# Mutating a nanobody against a HEAT repeat protein

The starting design was a 119-residue nanobody (VHH) with no reliably predicted position on its target, a HEAT repeat domain-containing protein from Cyclobacteriaceae. The target sequence may represent just one domain of that protein.

Target sequence: ALGKMKDPAMLDNFRRIYEADESYLVKAQALIAIGENGNQSQLRFLTEASKVRSPRNTLKIAAERAMELIRNPNP

Starting nanobody: QVQLQESGGGLVQAGGSLRLSCAASGTTISNIGMGWYRQAPGKQREWVAGILNPRFIFYADFVKGRFTISRDNAKNTVFLQMNSLKPEDTAVYYCNRIGGFFRYGDEPWGKGTQVTVSS

A model of the two together, with the target as the first chain:
């Protein structure tokens, strides 16, 4: 339930949106969605995303928040 | 408390169309991600479509352009327009939040709406 992936296809879709979309806002939303729906197997991907250069560190902030959601799934 | 009410299903021949509705109460859905899921007998619930905002709409690969998700904020309602329906689309369809929970440990699934596509 909490932090557990609801559907692997949905998670793959978020990754594809992140990789393909030109908008940093949309990319950040996809990263947060990965954090809310993923598990520890997405941490390496999110770590790489946190290193991607973006305006106002938009992707870094989103990726780090996503990793926190995965690491602390029980608020 | 959050309640979700799906409607609009029915019996339709292959190639036909249906428009599903999901009315939400107990929360405002305009600023959260919403999606459609389906469950056929003996199978696990699977994701169909999602809308995070008007510029972030996404679909499972099997949809292949046949379905369109949309949202009417004034009605607090999400829709799924389903065209070119196939027998394999037969399932109970549900809506729910994407990317989080309405409440910790609570997943307020509705009763769903039956879609049956005959050959």

All structures and binding changes described here were computed predictions, not observations. A script chose the mutations, and each trial was built on and compared with the incumbent, the best design up to that point. Numbering runs sequentially along each chain rather than by an antibody scheme, and residues belong to the nanobody unless assigned to the target.

## Trial 1: E107Y

E107Y, in CDR3, ranked better than the starting design and became the incumbent. The nanobody now took up a defined pose, although Y107 made no lasting contact with the target. Direct contacts therefore did not explain the gain, which may have come from removing a negative charge or altering the loop's shape.

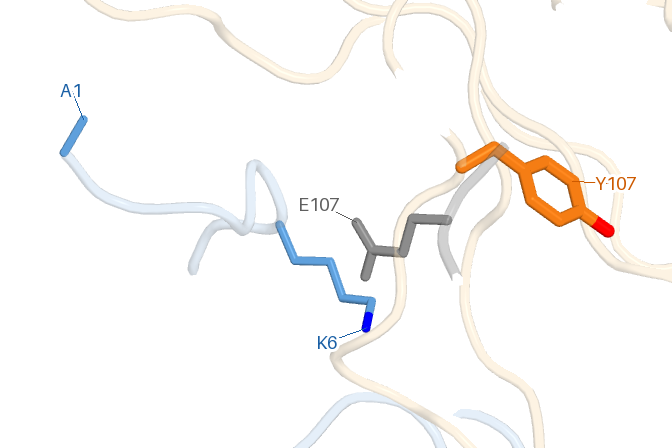
E107Y with target A1 and K6, showing the old side chain in gray, the new one in orange and target residues in blue. In every panel, a dashed line is a polar contact in that particular model; some don't hold up in repeat predictions, and the text doesn't count them.

## Trial 2: G33A/F101L

G33A/F101L, in CDR1 and CDR3, was predicted to stabilize the complex and was carried forward. Position 33 had no persistent target contact before or after. F101 had rested against target P75, whereas the smaller L101 only grazed target E36 and N37.

The pose shifted. In CDR2, L52 settled against target Q29, N53 hydrogen-bonded to that same glutamine, and R55 formed a salt bridge with target D21. In exchange, W47 left target N13, D61 lost its salt bridge with target R16, and G99 lost its backbone hydrogen bond to target N37. The new pose plausibly accounted for the gain, but neither mutation could be credited alone.

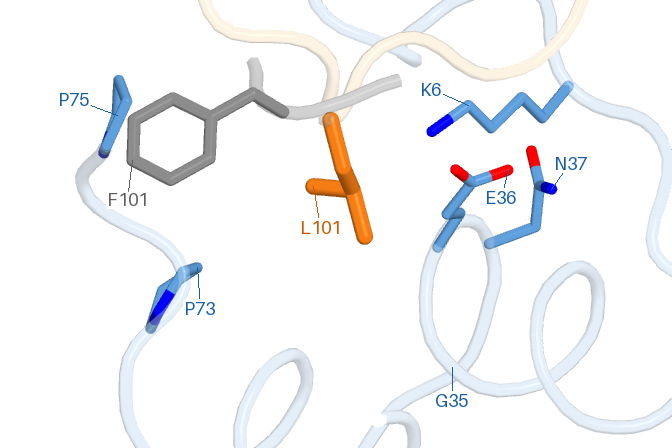
F101L with target K6, E36, N37 and P75.

## Trial 3: I98L/F102L

The CDR3 pair I98L/F102L ranked far worse than the incumbent. I98 had lain against target M10 and F102 had brushed target E36, but the variant could not be placed reliably. Leucine branches differently from isoleucine and lacks phenylalanine's flat ring, so either change in shape could have mattered, even with hydrophobicity preserved.

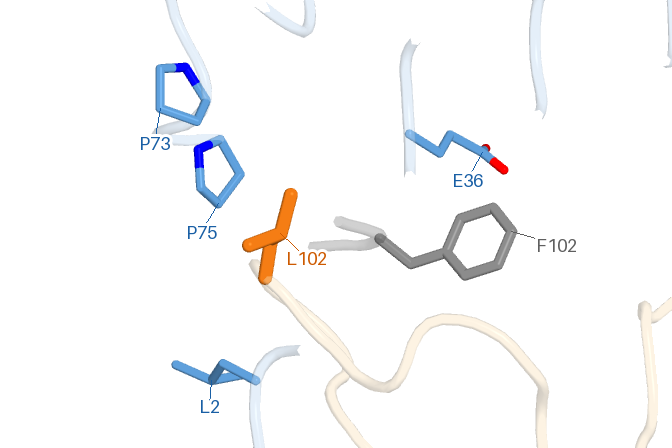
F102L laid onto the earlier design's pose, with target L2, E36, P73 and P75.

## Trial 4: Y59I/F102W

Y59I/F102W, in CDR2 and CDR3, was predicted to destabilize the complex greatly. Y59 had made a backbone hydrogen bond to target N13, while F102 had only skimmed target E36. No dependable pose remained. The β-branched isoleucine may have disturbed the local backbone, or tryptophan may have been too bulky for the loop.

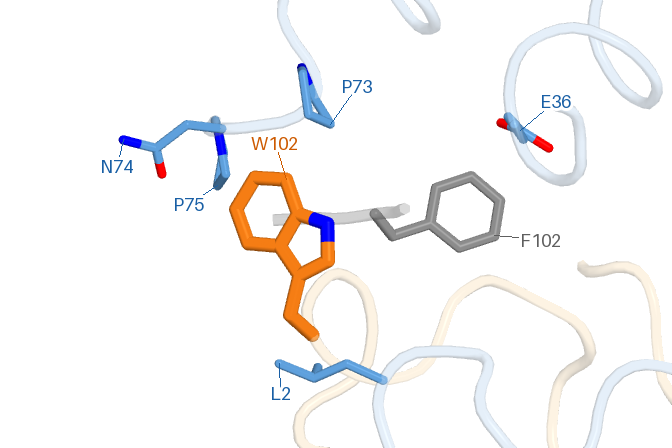
F102W overlaid on the earlier pose, with target L2, E36 and P73 to P75.

## Trial 5: R55L/F56V

With R55L/F56V in CDR2, the design ranked far worse. R55 had paired with target D21 and leaned on target V26, and F56 had nestled among target F14, I17, Q29 and A30. Leucine cannot form a salt bridge, and valine fills much less space than a phenyl ring. Either loss could explain why the variant had no clear pose.

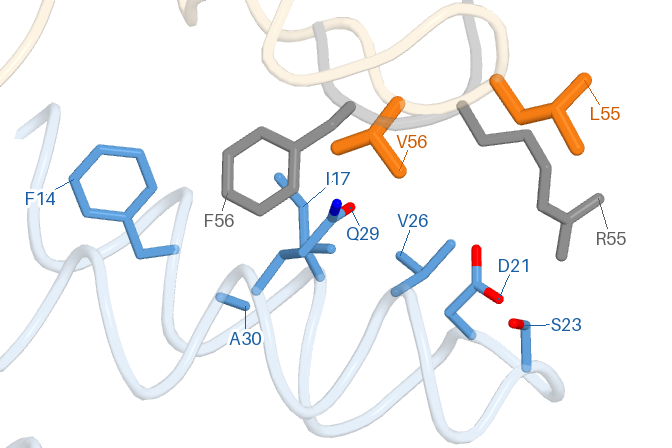
R55L/F56V with target F14, I17, D21, V26, Q29 and A30.

## Trial 6: Y59H

Y59H, in CDR2, ranked about level with the incumbent and was not adopted. H59 made the same backbone hydrogen bond to target N13 as Y59. A main-chain bond need not depend on a particular side chain, which probably explained why the smaller, more polar ring was tolerated.

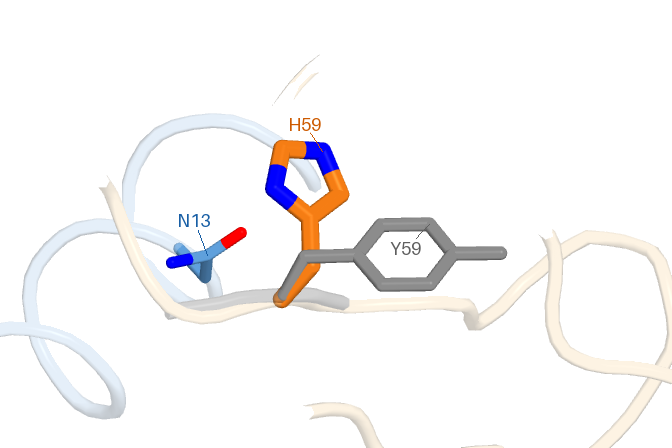
Y59H with target N13.

## Trial 7: N53S/G100F

A large destabilization was predicted for N53S/G100F, in CDR2 and CDR3. N53 had hydrogen-bonded to target Q29, and G100 had lightly touched target L2, G3 and N37. The variant's placement was uncertain. Serine may have been too short to reach the glutamine, or phenylalanine may have crowded a turn that suited glycine.

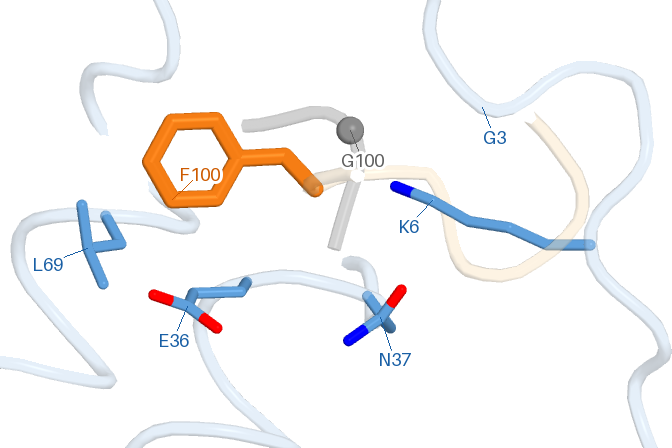
G100F laid onto the earlier pose, with target G3, K6, E36, N37 and L69.

## Trial 8: L101K

L101K, in CDR3, ranked worse, so the incumbent stayed. Leucine's faint contacts with target E36 and N37 disappeared, and lysine found no stable partner, not even that glutamate. The pose shifted and recovered the contacts lost in trial 2: W47 with target N13, D61 with target R16, and G99 with target N37. Their return in a lower-ranked design suggested that they marked a less favorable arrangement.

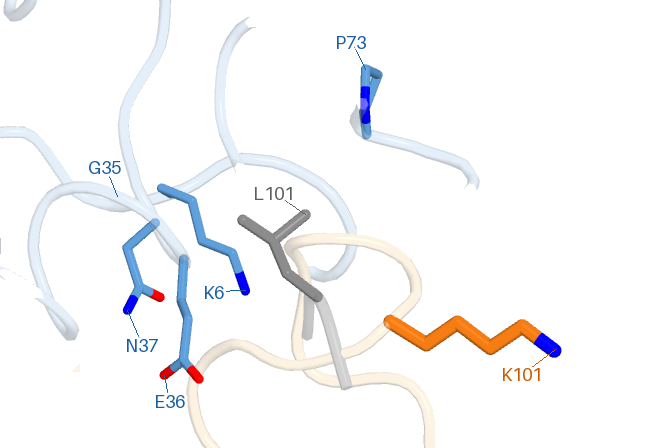
L101K with target K6, G35, E36, N37 and P73.

## Trial 9: Y59H/Y107L

Y59H/Y107L, in CDR2 and CDR3, ranked far better and became the incumbent. H59 kept the backbone hydrogen bond to target N13, and L107, like the tyrosine before it, had no consistent target contact.

The contacts changed elsewhere in CDR3. G100 gained a backbone hydrogen bond to target N37, and R103 came away from target P75. In this design L101 lay against target F14 and A33, while F102 met target I32 and made a backbone hydrogen bond to target E36. Since Y59H alone had been neutral, the gain probably came from Y107L, by itself or together with H59, perhaps through an indirect effect on the loop's conformation.

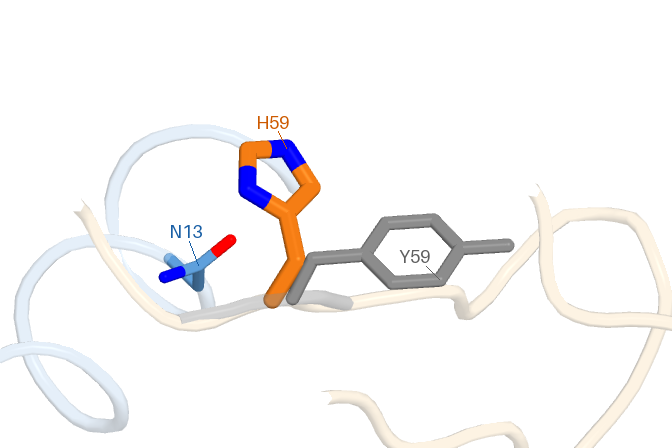
The Y59H mutation, shown with target N13.

## Trial 10: F56L/L101A

F56L/L101A, in CDR2 and CDR3, ranked far worse than the new incumbent. F56 had contacted target F14, I17, Q29 and A30, and L101 had covered target F14 and A33. Both replacements were smaller, and the pose was no longer well defined. Together they probably left the hydrophobic surface around target F14 poorly filled.

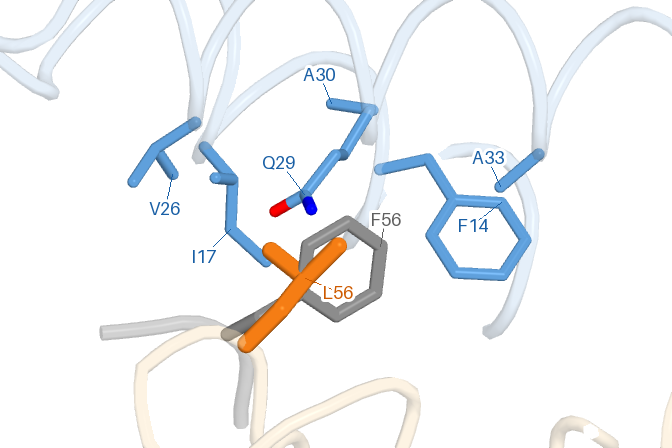
F56L with target F14, I17, V26, Q29, A30 and A33.

## Trial 11: N53D/F102W

N53D/F102W was predicted to destabilize the complex severely. N53 had hydrogen-bonded to target Q29, and F102 had engaged target I32 and E36, but no trustworthy pose emerged for the variant. Aspartate replaces a neutral hydrogen-bond donor with a negative charge, and tryptophan enlarges the ring. F102W had also appeared in trial 4, again with a partner, so its own share remained unknown.

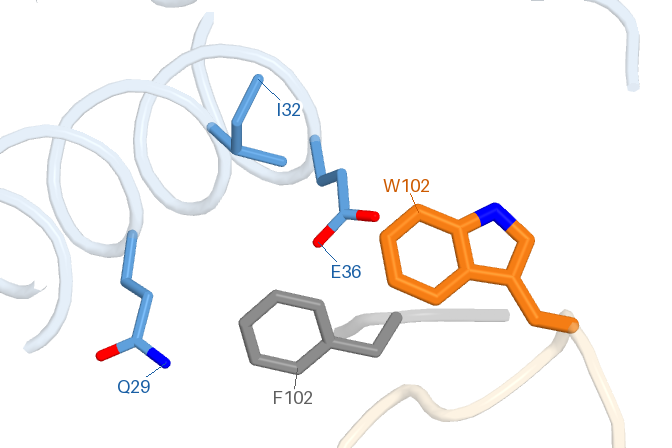
F102W placed on the earlier pose, with target Q29, I32 and E36.

## Trial 12: F58G/L101I

The variant carrying F58G/L101I, in CDR2 and CDR3, ranked far worse. F58 had spread across target M10, N13 and F14, while L101 had met target F14 and A33. The nanobody lost its defined placement. Glycine removed the ring and may have loosened the backbone, although isoleucine's different branching could also have spoiled the fit.

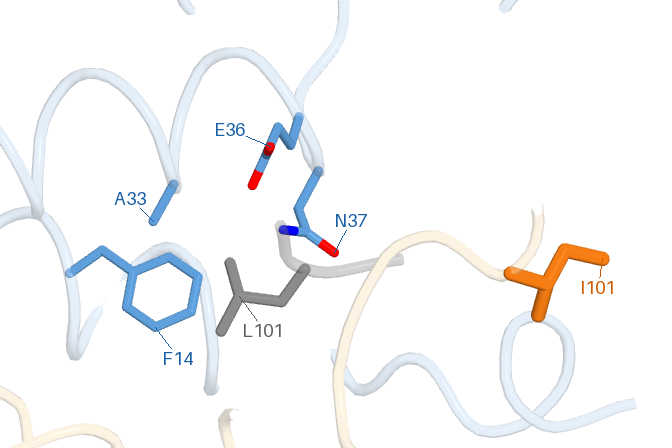
L101I laid onto the earlier pose, with target F14, A33, E36 and N37.

## Trial 13: F102Y

F102Y, in CDR3, ranked far worse. Y102 retained both the packing against target I32 and the backbone hydrogen bond to target E36, and added a hydrogen bond to the backbone of target Q29. These contacts did not explain the drop. One possibility was that taking the hydroxyl out of water cost more than its new bond returned.

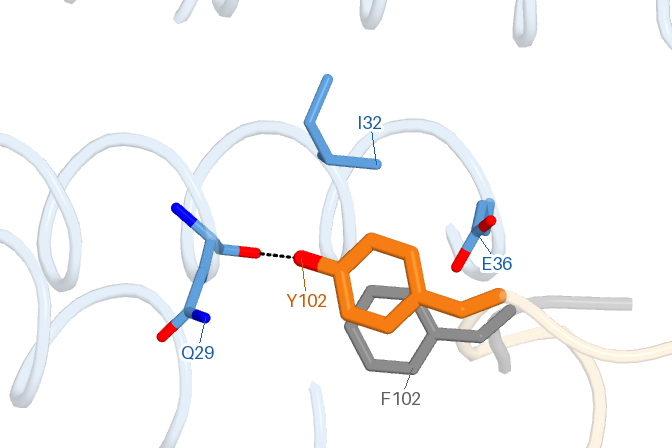
F102Y with target Q29, I32 and E36.

## Trial 14: N96I

N96I, at the base of CDR3, was predicted to destabilize the complex strongly. N96 had sat against target L2, and with isoleucine the pose became unreliable. A hydrophobic side chain might seem a good match for leucine, but the small, polar asparagine may have supported the base of the loop in a way that isoleucine could not.

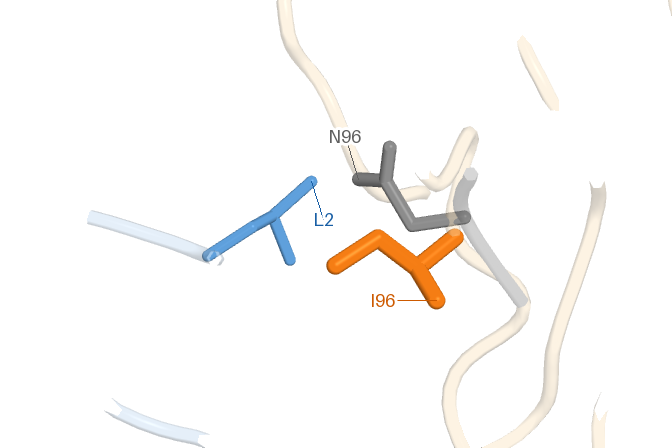
N96I overlaid on the earlier pose, with target L2.

## Trial 15: R97W/L101M

R97W/L101M, both in CDR3, ranked far worse than the incumbent. R97 had made only glancing contact with target L2, whereas L101 had fitted against target F14 and A33. The variant had no settled pose. Exchanging a charged, flexible side chain for a bulky ring may have reshaped the loop, or methionine may have fitted less snugly than leucine.

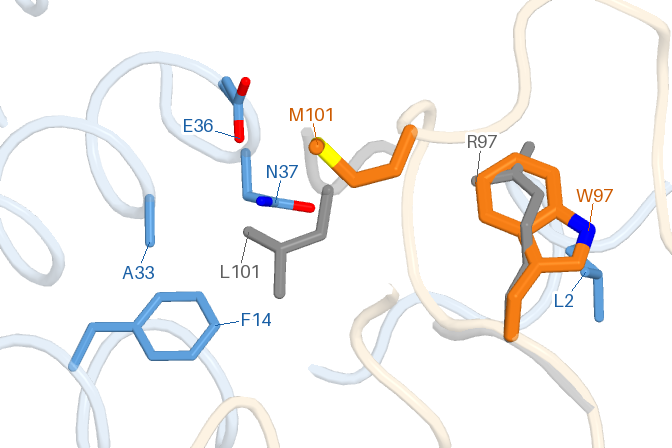
R97W/L101M laid onto the earlier pose, with target L2, F14, A33, E36 and N37.

## Trial 16: R55Y

For R55Y, in CDR2, the prediction was a large destabilization. Arginine had combined a salt bridge to target D21 with packing against target V26, and the tyrosine variant could not be positioned with confidence. Tyrosine offers a packing surface but no positive charge. This single mutation supported the inference that arginine's charge and reach mattered here, in keeping with trial 5.

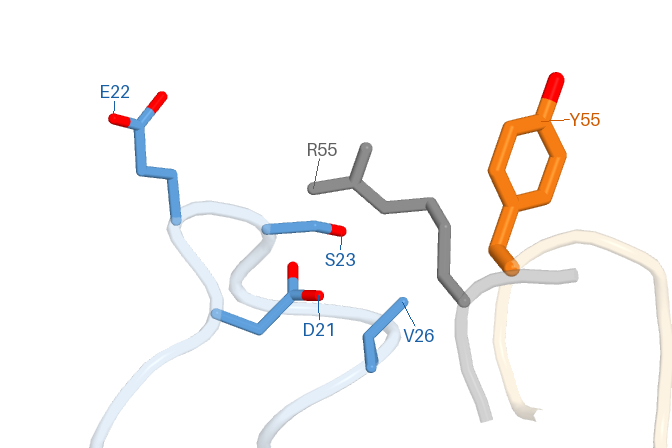
R55Y with target D21, E22, S23 and V26.

## Trial 17: F58L/F102M

F58L/F102M, in CDR2 and CDR3, ranked far worse. F58 had covered target M10, N13 and F14, and F102 had rested on target I32 with a backbone hydrogen bond to target E36. No convincing pose survived. Both replacements were still hydrophobic, which suggested that at least one site depended on the size or flatness of the ring.

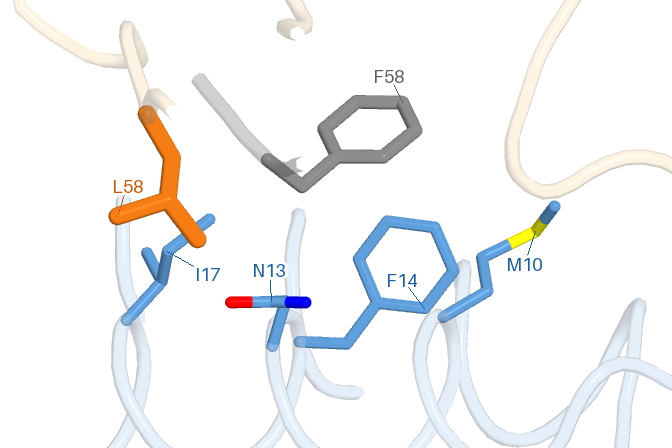
F58L with target M10, N13, F14 and I17.

## Trial 18: N53R/G99F

N53R/G99F, in CDR2 and CDR3, was predicted to destabilize the complex substantially. N53 had supplied a hydrogen bond to target Q29, and G99 had just reached target L2 and N37. With much larger side chains at both positions, the pose was unresolved. Arginine may have overshot the glutamine, or phenylalanine may have cost the loop space and flexibility.

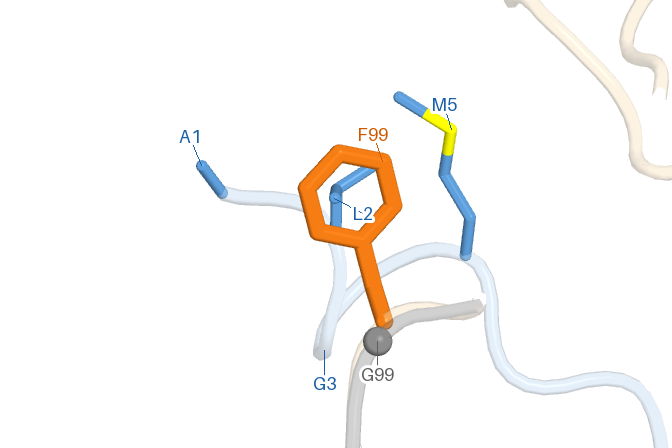
G99F placed on the earlier pose, with target A1, L2, G3 and M5.

## Trial 19: F58Y/L101M

With F58Y/L101M, the design ranked far worse. F58 and L101 had both pressed against target F14, with F58 also meeting target M10 and N13, and L101 target A33. The variant lacked a reliable pose. A hydroxyl may have been unwelcome on this largely nonpolar surface, but L101M, also present in trial 15, could equally have been responsible.

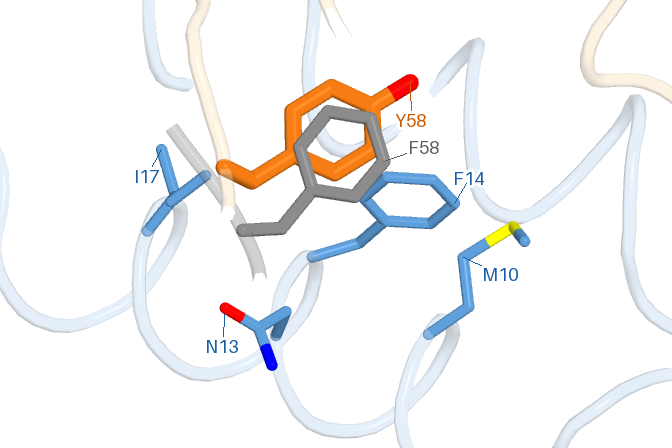
F58Y with target M10, N13, F14 and I17.

## The final design

The best design overall came from trial 9 and carried G33A/Y59H/F101L/E107L relative to the start, with position 107 having passed through tyrosine. It ranked far better than the starting nanobody, and its interface was predicted with moderate confidence.

Final nanobody: QVQLQESGGGLVQAGGSLRLSCAASGTTISNIAMGWYRQAPGKQREWVAGILNPRFIFHADFVKGRFTISRDNAKNTVFLQMNSLKPEDTAVYYCNRIGGLFRYGDLPWGKGTQVTVSS

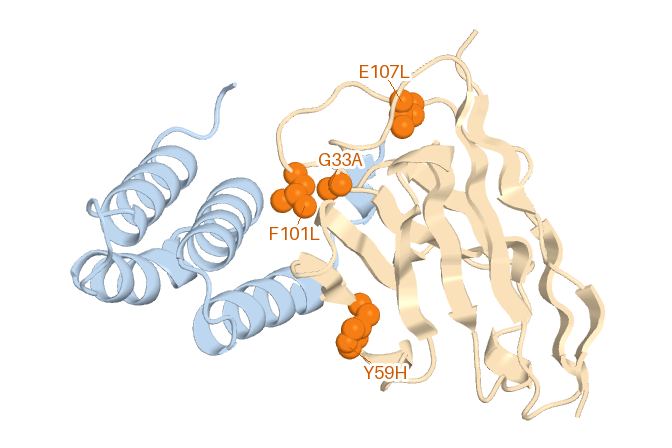
The whole final complex, with the target in pale blue, the nanobody in pale orange and the side chains that differ from the start as orange spheres.

## What this target wants from a binder

The predictions favored closely fitted hydrophobic side chains on the target's helices. F56, F58 and L101 converged on target F14, with I98 against target M10 and F102 against target I32. The framework also took part: W47 met target D7 and M10, while Y37 and W109 joined CDR3's N96 around target L2.

Around this core, the favored polar contacts were a long, positive side chain at 55 for target D21 and a neutral amide at 53 for target Q29, which L52 also touched. H59, G100 and F102 added backbone hydrogen bonds to target N13, N37 and E36, respectively. Position 59 accepted tyrosine or histidine. The best design had leucine at 107, which made no steady contact, suggesting that residues supporting a loop deserve attention too.

The clearest things to avoid, each tested alone, were tyrosine at 55 or 102, isoleucine at 96 and lysine at 101. Paired mutations also argued, less specifically, against shrinking F56 or F58, replacing N53, putting tryptophan at 102, or adding bulk at G99 or G100. Overall, the predictions favored preserving side-chain shape in the core, where even an added hydrogen bond did not guarantee a better design.